A binder to this site on 3,4-dihydroxy-2-butanone-4-phosphate synthase from Actinophytocola sp. must complement a surface built largely from loops, where hydrophobic side chains lie among charged groups and exposed backbone. The chemical problem is to cover the nonpolar patches without taking water from their polar neighbours and offering nothing in return. All structures and binding effects described here are computational predictions, not measurements.

The target sequence is: MSAVLEPPATREPAQVAQAVAEIRAGRMAVLFDEAADEGVLVLAAGMATKRTVAAMIRHTSGLLRAAMPAADLDRLAIPPMVARHDEPGQSRFAVAVDAATGITTGISAGDRALVFRILADPTSVPGDLIRPGHVIPERVAFGGVLERPCRAEGAVELTRWAGVGPVAVIGELTDDVGTVLGWAGSVAFAHEHQVPIVTIADLVSDQSGSGPGVSPLSPTYAPK

The starting design, a 63-residue minibinder with two helices, is: DDDDEEEDKIELRKQYRFFMKYLDKYRKKGASPEDLEEFKRWMRVQLQLLIDSIAERRRRRRR

In silico complex, binder last:
Amino acid sequence: MSAVLEPPATREPAQVAQAVAEIRAGRMAVLFDEAADEGVLVLAAGMATKRTVAAMIRHTSGLLRAAMPAADLDRLAIPPMVARHDEPGQSRFAVAVDAATGITTGISAGDRALVFRILADPTSVPGDLIRPGHVIPERVAFGGVLERPCRAEGAVELTRWAGVGPVAVIGELTDDVGTVLGWAGSVAFAHEHQVPIVTIADLVSDQSGSGPGVSPLSPTYAPK
Amino acid sequence: DDDDEEEDKIELRKQYRFFMKYLDKYRKKGASPEDLEEFKRWMRVQLQLLIDSIAERRRRRRR
């Protein structure tokens, strides 16, 4: 009873390892942002599919972001949405993009999945994308979650630890009317959908799990 | 059909609430009038893209 009313102690390495394993497999994990009291769904952008993006659309705000390194955004010539990003904790949205070819309207789960894969592909070039579009890149701090303990940096940390590239798909968990889920709702979602839940604090405190390739064990990259 | 129309309304509502949430955050953090107008302009583009995509999806169904 009382464990449901407060975040459980998820600082054990096994809880983070479960989230990393699911991300490595192209599946979702919940990242809970304690400061905002908001649950965030995460999956690896390089492994995004029509099916997994459809699940993201259904269970979140539907306004999906690609959390990614500034260097990749600069390479792709994707500018910031607003000129100034100096405030601590402020989301660093960039101009939204669509794939230049191979899509229909741009809004479908399949069309957005293609954009996520393009953004995650280190060989992509600015001409692979058009601006504006339906997928919102979000710049992450160079120093990651230790520099900025925010949802975008935490999501990228998970994908880096999973060894599946540094680009994460994120969206805030919502109910059907668009109210963002707090801790209790996020735990209920995680239980119902059999996905792991971790907090940003878990990622900050798990210093042995930092860096790509720490667990090169499983060939579970193949999305279903 | 009616399920598709309800789904479109839910997505539009969710996106609108998301943008209003972030606009409010910008105001509270003291964003300049220029930054607020840039965000509002971007917000209008995103909402219009959704509206246009919904209309195109409905047009394709009628074929």
């Amino acid at each position: 009873m009382s464990a449901v009313l407060e975040p459980p102690a998820t600082r054990e390495p096994a809880q983070v390892a479960q989230a990393v394993a699911e991300i490595r497999a192209g599946r979702m994990a919940v990242l809970f942002d304690e400061a905002a009291d908001e649950g965030v769904l995460v999956l690896a952008a390089g492994m995004a599919t029509k099916r997994t993006v459809a699940a993201m659309i259904r269970h979140t705000s539907g306004l999906l972001r690609a959390a990614m390194p500034a260097a990749d955004l600069d390479r792709l010539a994707i500018p910031p949405m607003v000129a100034r990003h100096d405030e601590p904790g402020q989301s660093r949205f960039a101009v939204a993009v669509d794939a230049a070819t191979g899509i229909t309207t741009g809004i479908s789960a399949g069309d957005r999945a293609l954009v996520f894969r393009i953004l995650a592909d280190p060989t992509s070039v600015p001409g692979d994308l058009i601006r504006p579009g339906h997928v919102i890149p979000e710049r992450v701090a160079f120093g990651g979650v230790l520099e900025r303990p925010c949802r975008a940096e935490g999501a990228v940390e998970l994908t880096r630890w999973a060894g599946v590239g540094p680009v994460a798909v994120i969206g805030e968990l919502t109910d059907d009317v668009g109210t963002v889920l707090g801790w209790a709702g996020s735990v209920a979602f995680a239980h119902e959908h059999q996905v792991p839940i971790v907090t940003i604090a878990d990622l900050v405190s798990d210093q042995s799990g930092s860096g790509p390739g720490v667990s090169p064990l499983s060939p579970t990259y193949a999305p279903k | 059909d009616d399920d598709d129309e309800e789904e479109d309304k839910i997505e539009l509502r969710k996106q609108y609430r998301f943008f209003m949430k972030y606009l409010d955050k910008y105001r509270k953090k003291g964003a300049s009038p220029e930054d607020l107008e840039e965000f509002k302009r971007w917000m209008r583009v995103q909402l219009q893209l959704l509206i246009d995509s919904i209309a195109e999806r409905r047009r394709r169904r009628r074929r």

Each variant carries one substitution and is compared with the working design, the best one so far. Initially this is the starting design, which cannot be placed on the target with confidence.

The first variant, F18A, cuts an aromatic side chain in binder helix 1, with no assignable target partner, down to a methyl group. It underperforms in silico and is set aside. Its placement is also uncertain, so the loss of useful hydrophobic surface is only a possible explanation.

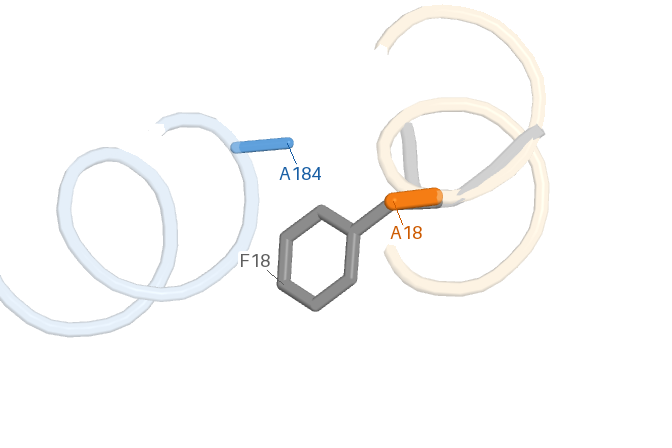
F18A is shown with target A184, the old binder laid onto the new pose, with the old side chain in gray, the new one in orange and the target in blue. Dashes in these pictures mark polar contacts in a single prediction; the text counts only contacts that most of the models share.

R60M exchanges an arginine near the end of helix 2, likewise without reliable contacts, for neutral methionine. The computed result is essentially unchanged, and arginine stays. The binding mode remains unresolved, with no sign that this charge matters at this stage.

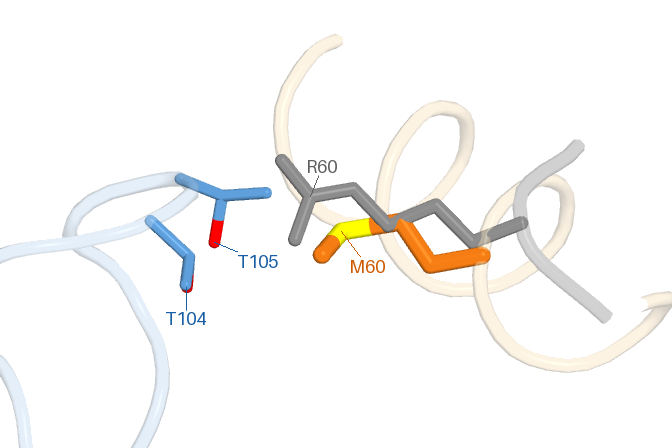
R60M is shown with target T104 and T105.

F18T replaces the unplaced phenylalanine with a small, polar, β-branched residue. In silico, the variant underperforms the working design. No dependable contacts emerge to explain this, although threonine's smaller nonpolar surface and modest helix propensity could both contribute.

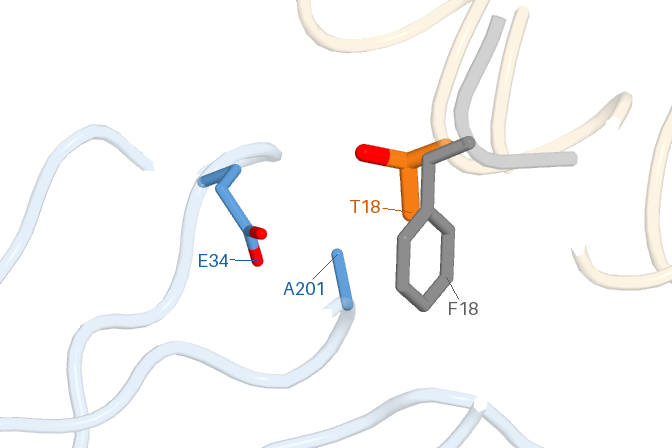
F18T is shown with target E34 and A201, the old binder laid onto the new pose.

F18L keeps the same position hydrophobic but trades the ring, whose partners are still unknown, for a branched aliphatic chain. This variant also underperforms in silico, leaving phenylalanine in place. The complex is again poorly defined, but the substitutions so far suggest that hydrophobicity alone is insufficient here and that reach or shape matters.

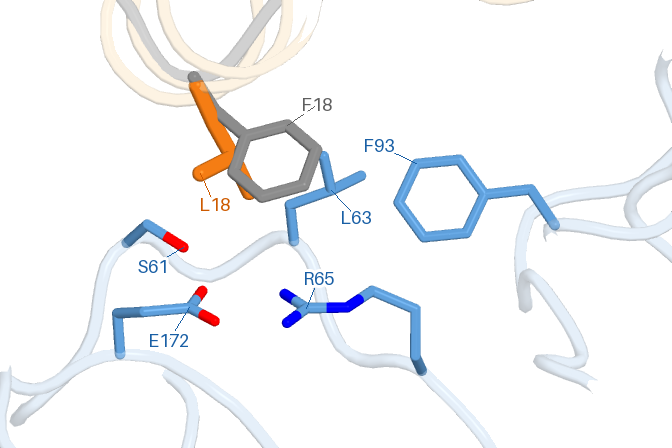
F18L is shown with target S61, L63, R65, F93 and E172.

In K14H, a helix 1 lysine with no established contacts becomes a shorter, mostly neutral histidine. The substitution underperforms in silico and is dropped. Without a credible placement, the effects of charge, length and helix stability cannot be separated.

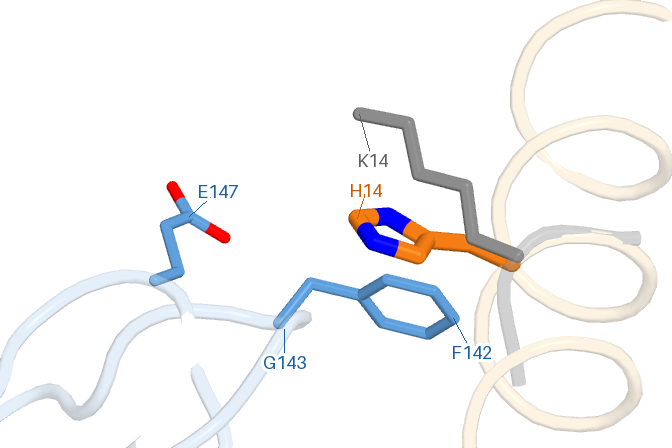
K14H is shown with target F142, G143 and E147, the old binder laid onto the new pose.

E11D shortens an acidic side chain in helix 1, also without defined partners, by one methylene group. The result underperforms in silico, so glutamate is retained. The pose is still doubtful; since charge is conserved, shorter reach or aspartate's lower helix propensity may be responsible.

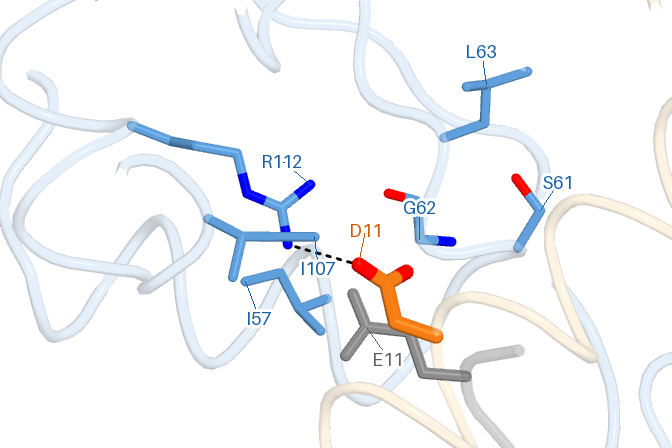
E11D is shown with target I57, S61, G62, L63, I107 and R112.

W42K replaces a bulky tryptophan in helix 2, for which no contacts can be trusted, with a flexible, cationic lysine. This variant outperforms the starting design in silico and becomes the working design. The binder now adopts a well-defined pose, in which K42 lies against target M81 and hydrogen-bonds to its backbone. Lysine plausibly suits this loop because its methylenes supply nonpolar contact while its amine reaches a carbonyl, though removal of an obstructive indole could matter as much.

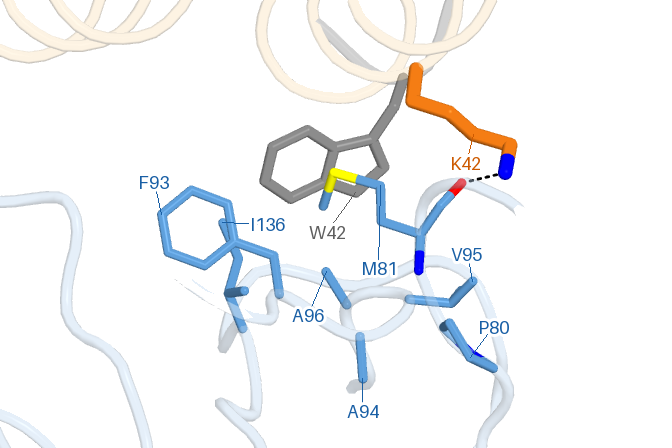
W42K is shown with target residues including P80, M81, F93 and I136.

Y22P places proline in helix 1, where the tyrosine hydrogen-bonds to target S91 and rests against both S91 and F93. The variant underperforms by a wide margin in silico and is discarded. It no longer has a reliable placement, probably because proline both removes the tyrosine's contacts and, lacking an amide hydrogen, disrupts the helix.

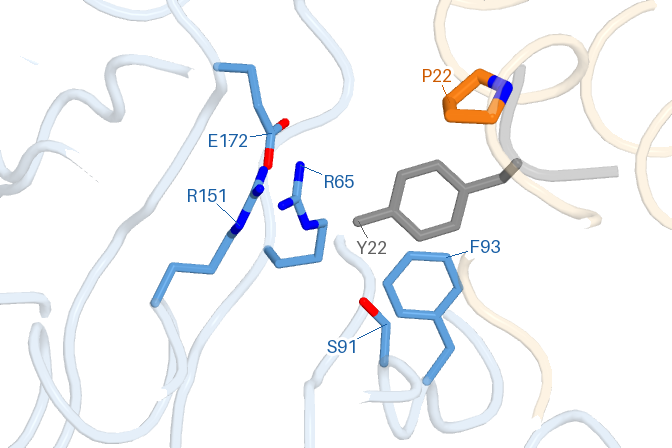
Y22P is shown in superposition with target R65, S91, F93, R151 and E172.

D35S substitutes a small neutral residue for a helix 2 aspartate that only grazes target V82 and R84. In silico it greatly outperforms the working design, and it is carried forward with W42K. Binder S35 makes only marginal contact with target D86, while binder Y22 loses its hydrogen bond to target S91 and binder Y26 loses contact with target V82. These changes do not explain so large a gain. One possibility is that removing a carboxylate relieves repulsion from the target loop bearing D86 and E87.

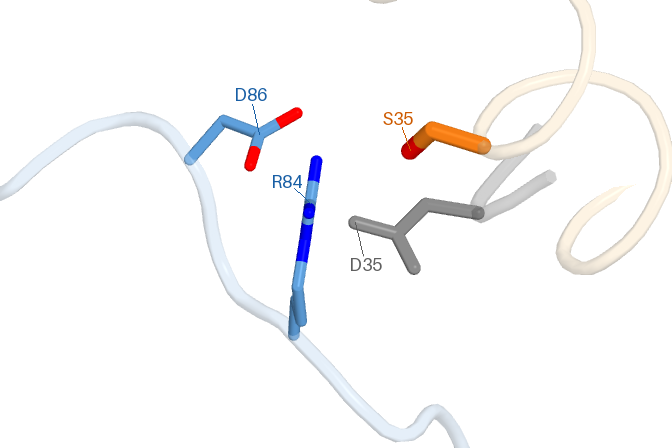
D35S is shown with target R84 and D86.

E38F introduces an aromatic ring in helix 2, where the binder's glutamate sits against target V82 and hydrogen-bonds to the backbone of A83. It underperforms severely in silico, and glutamate stays. The modelled complex loses its definition. Although phenylalanine might seem a good partner for valine, it cannot accept the backbone hydrogen bond, and its bulk may not fit beside the loop.

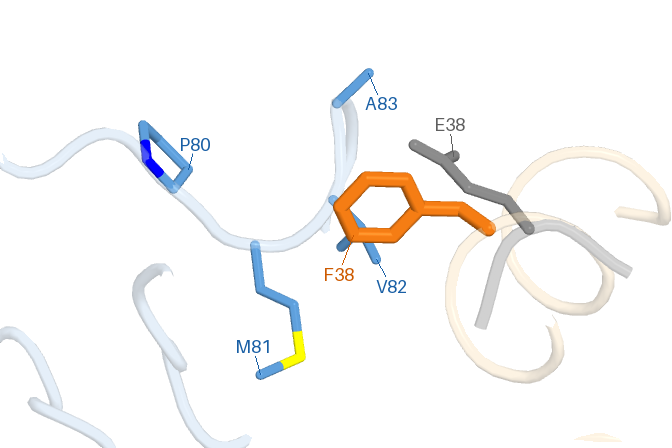
E38F is shown in superposition with target P80, M81, V82 and A83.

F18M revisits the helix 1 phenylalanine, which now contacts target S61, L63, F93 and E172. Methionine outperforms it in silico and joins W42K and D35S in the working design. M18 keeps the contacts with target S61, L63 and E172 and exchanges F93 for V180. Nearby, binder Y22 gains hydrogen bonds to target R65 and E172 and packs against the latter, while binder R17 loses its packing against target V177. A long, unbranched chain may fill this space while letting the tyrosine settle against its polar partners. That would fit the poorer results with the shorter alanine, threonine and leucine, although those come from an earlier background.

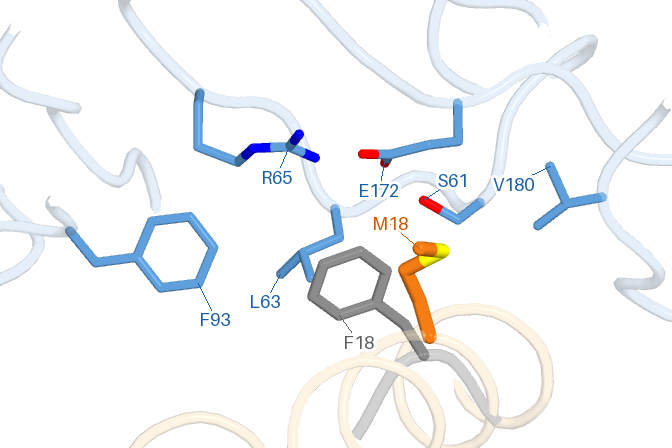
F18M is shown with target S61, L63, R65, F93, E172 and V180.

K29P puts proline near the end of helix 1, in place of a lysine that lies against target E87. The variant markedly underperforms in silico and is not kept. No trustworthy pose remains. Proline may distort the approach to the connecting loop, and the substitution also removes a positive charge beside an acidic part of the target.

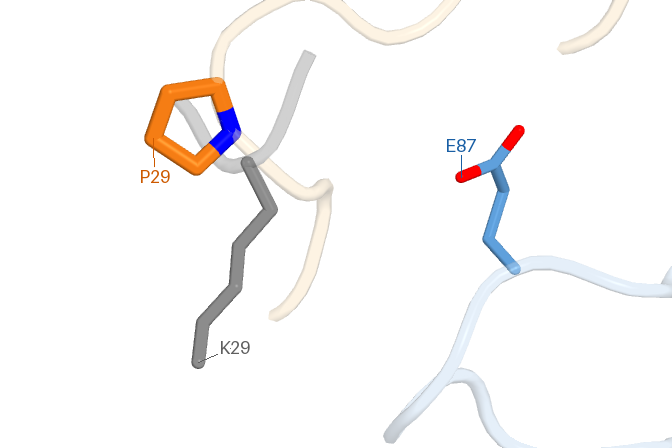
K29P is shown with target E87.

K21H alters a helix 1 lysine that forms a salt bridge with target E38 and touches V180. The two designs perform comparably in silico, so lysine remains. Histidine hydrogen-bonds to and packs against target E38, binder K25 gains a salt bridge to that same residue, and binder S32 gains hydrogen bonds to target E87. These interactions may compensate for the original ion pair.

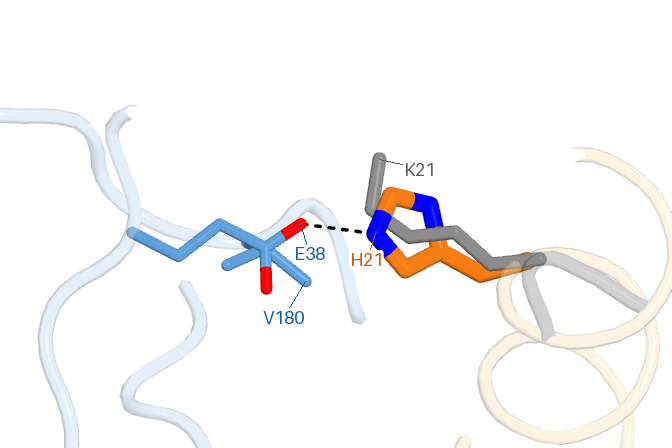
K21H is shown with target E38 and V180.

R57A truncates a helix 2 arginine that leans on target I107. In silico the variant is about level with the working design, which is unchanged. Alanine only brushes target T105 and I107, and the salt bridge from binder K25 to target E38 appears again. Either the arginine contributes little or the new ion pair offsets its loss.

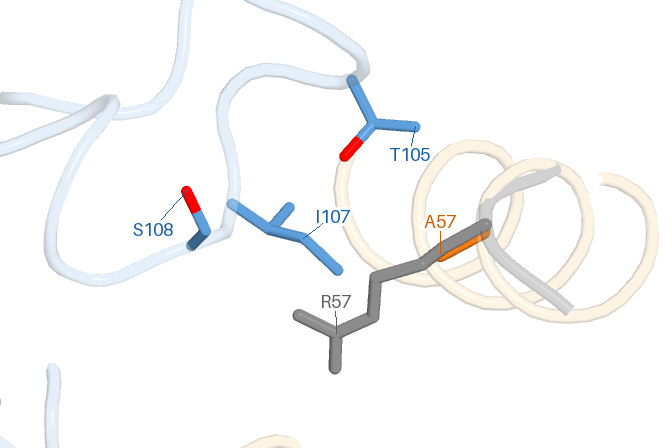
R57A is shown with target T105, I107 and S108.

I10R places a long cationic side chain in helix 1, where isoleucine makes glancing contact with target D176. This variant underperforms heavily in silico and is rejected. Despite the nearby carboxylate, arginine finds no persistent partner. Binder K14 loses its packing against target D176 and binder R17 its hydrogen bond to target T179, although binder K25 again pairs with target E38. An additional positive charge on the same helical face as K14 and R17 may displace these neighbours.

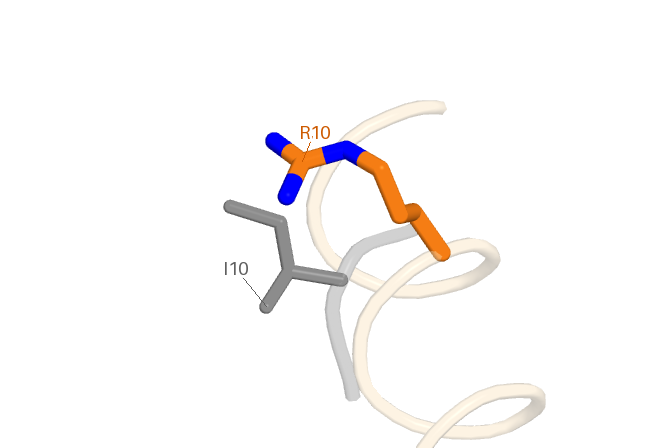
I10R is shown with the old binder laid onto the new pose and no target residue near enough to draw.

The best design overall combines F18M, D35S and W42K. It far outperforms the starting design in silico and has a confidently predicted interface. Its sequence is: DDDDEEEDKIELRKQYRMFMKYLDKYRKKGASPESLEEFKRKMRVQLQLLIDSIAERRRRRRR

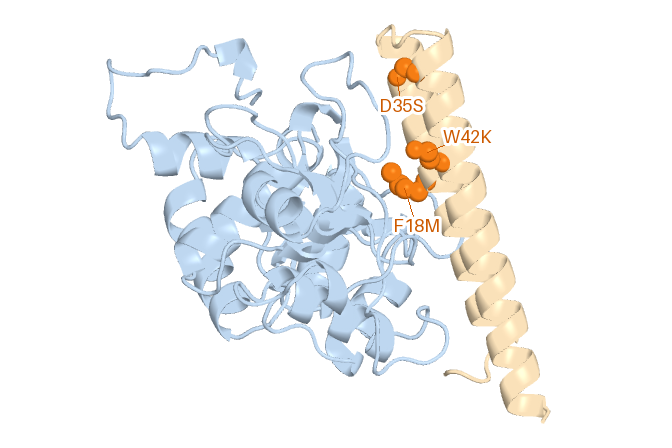
The final complex is shown with the target in pale blue, the binder in pale orange and the side chains of F18M, D35S and W42K as orange spheres.

The predictions favor a binder that engages this target with both helices and surrounds its hydrophobic contacts with polar ones. On helix 1, flexible methionine is preferred at position 18, sharing target L63 with binder F19, while tyrosine at 22 contacts target F93 and hydrogen-bonds to R65 and E172. Long charged side chains flank this centre: binder E11 pairs with target R112, and binder K14 reaches the backbone of target R58 and T60. Position 21 accepts either lysine or histidine as a partner for target E38.

On helix 2, the predictions favor small, neutral serine at 35, together with glutamate at 38 and lysine at 42 to hydrogen-bond to the backbone of target A83 and M81. Binder F39, L49 and L50 add modelled nonpolar contacts, though no variant tests them, and positions 57 and 60 appear tolerant. The changes to avoid are proline at 22 or 29, a bulky aromatic residue at 38 or 42, arginine at 10 and, on the weaker evidence of uncertain poses, shorter side chains at 11, 14 and 18.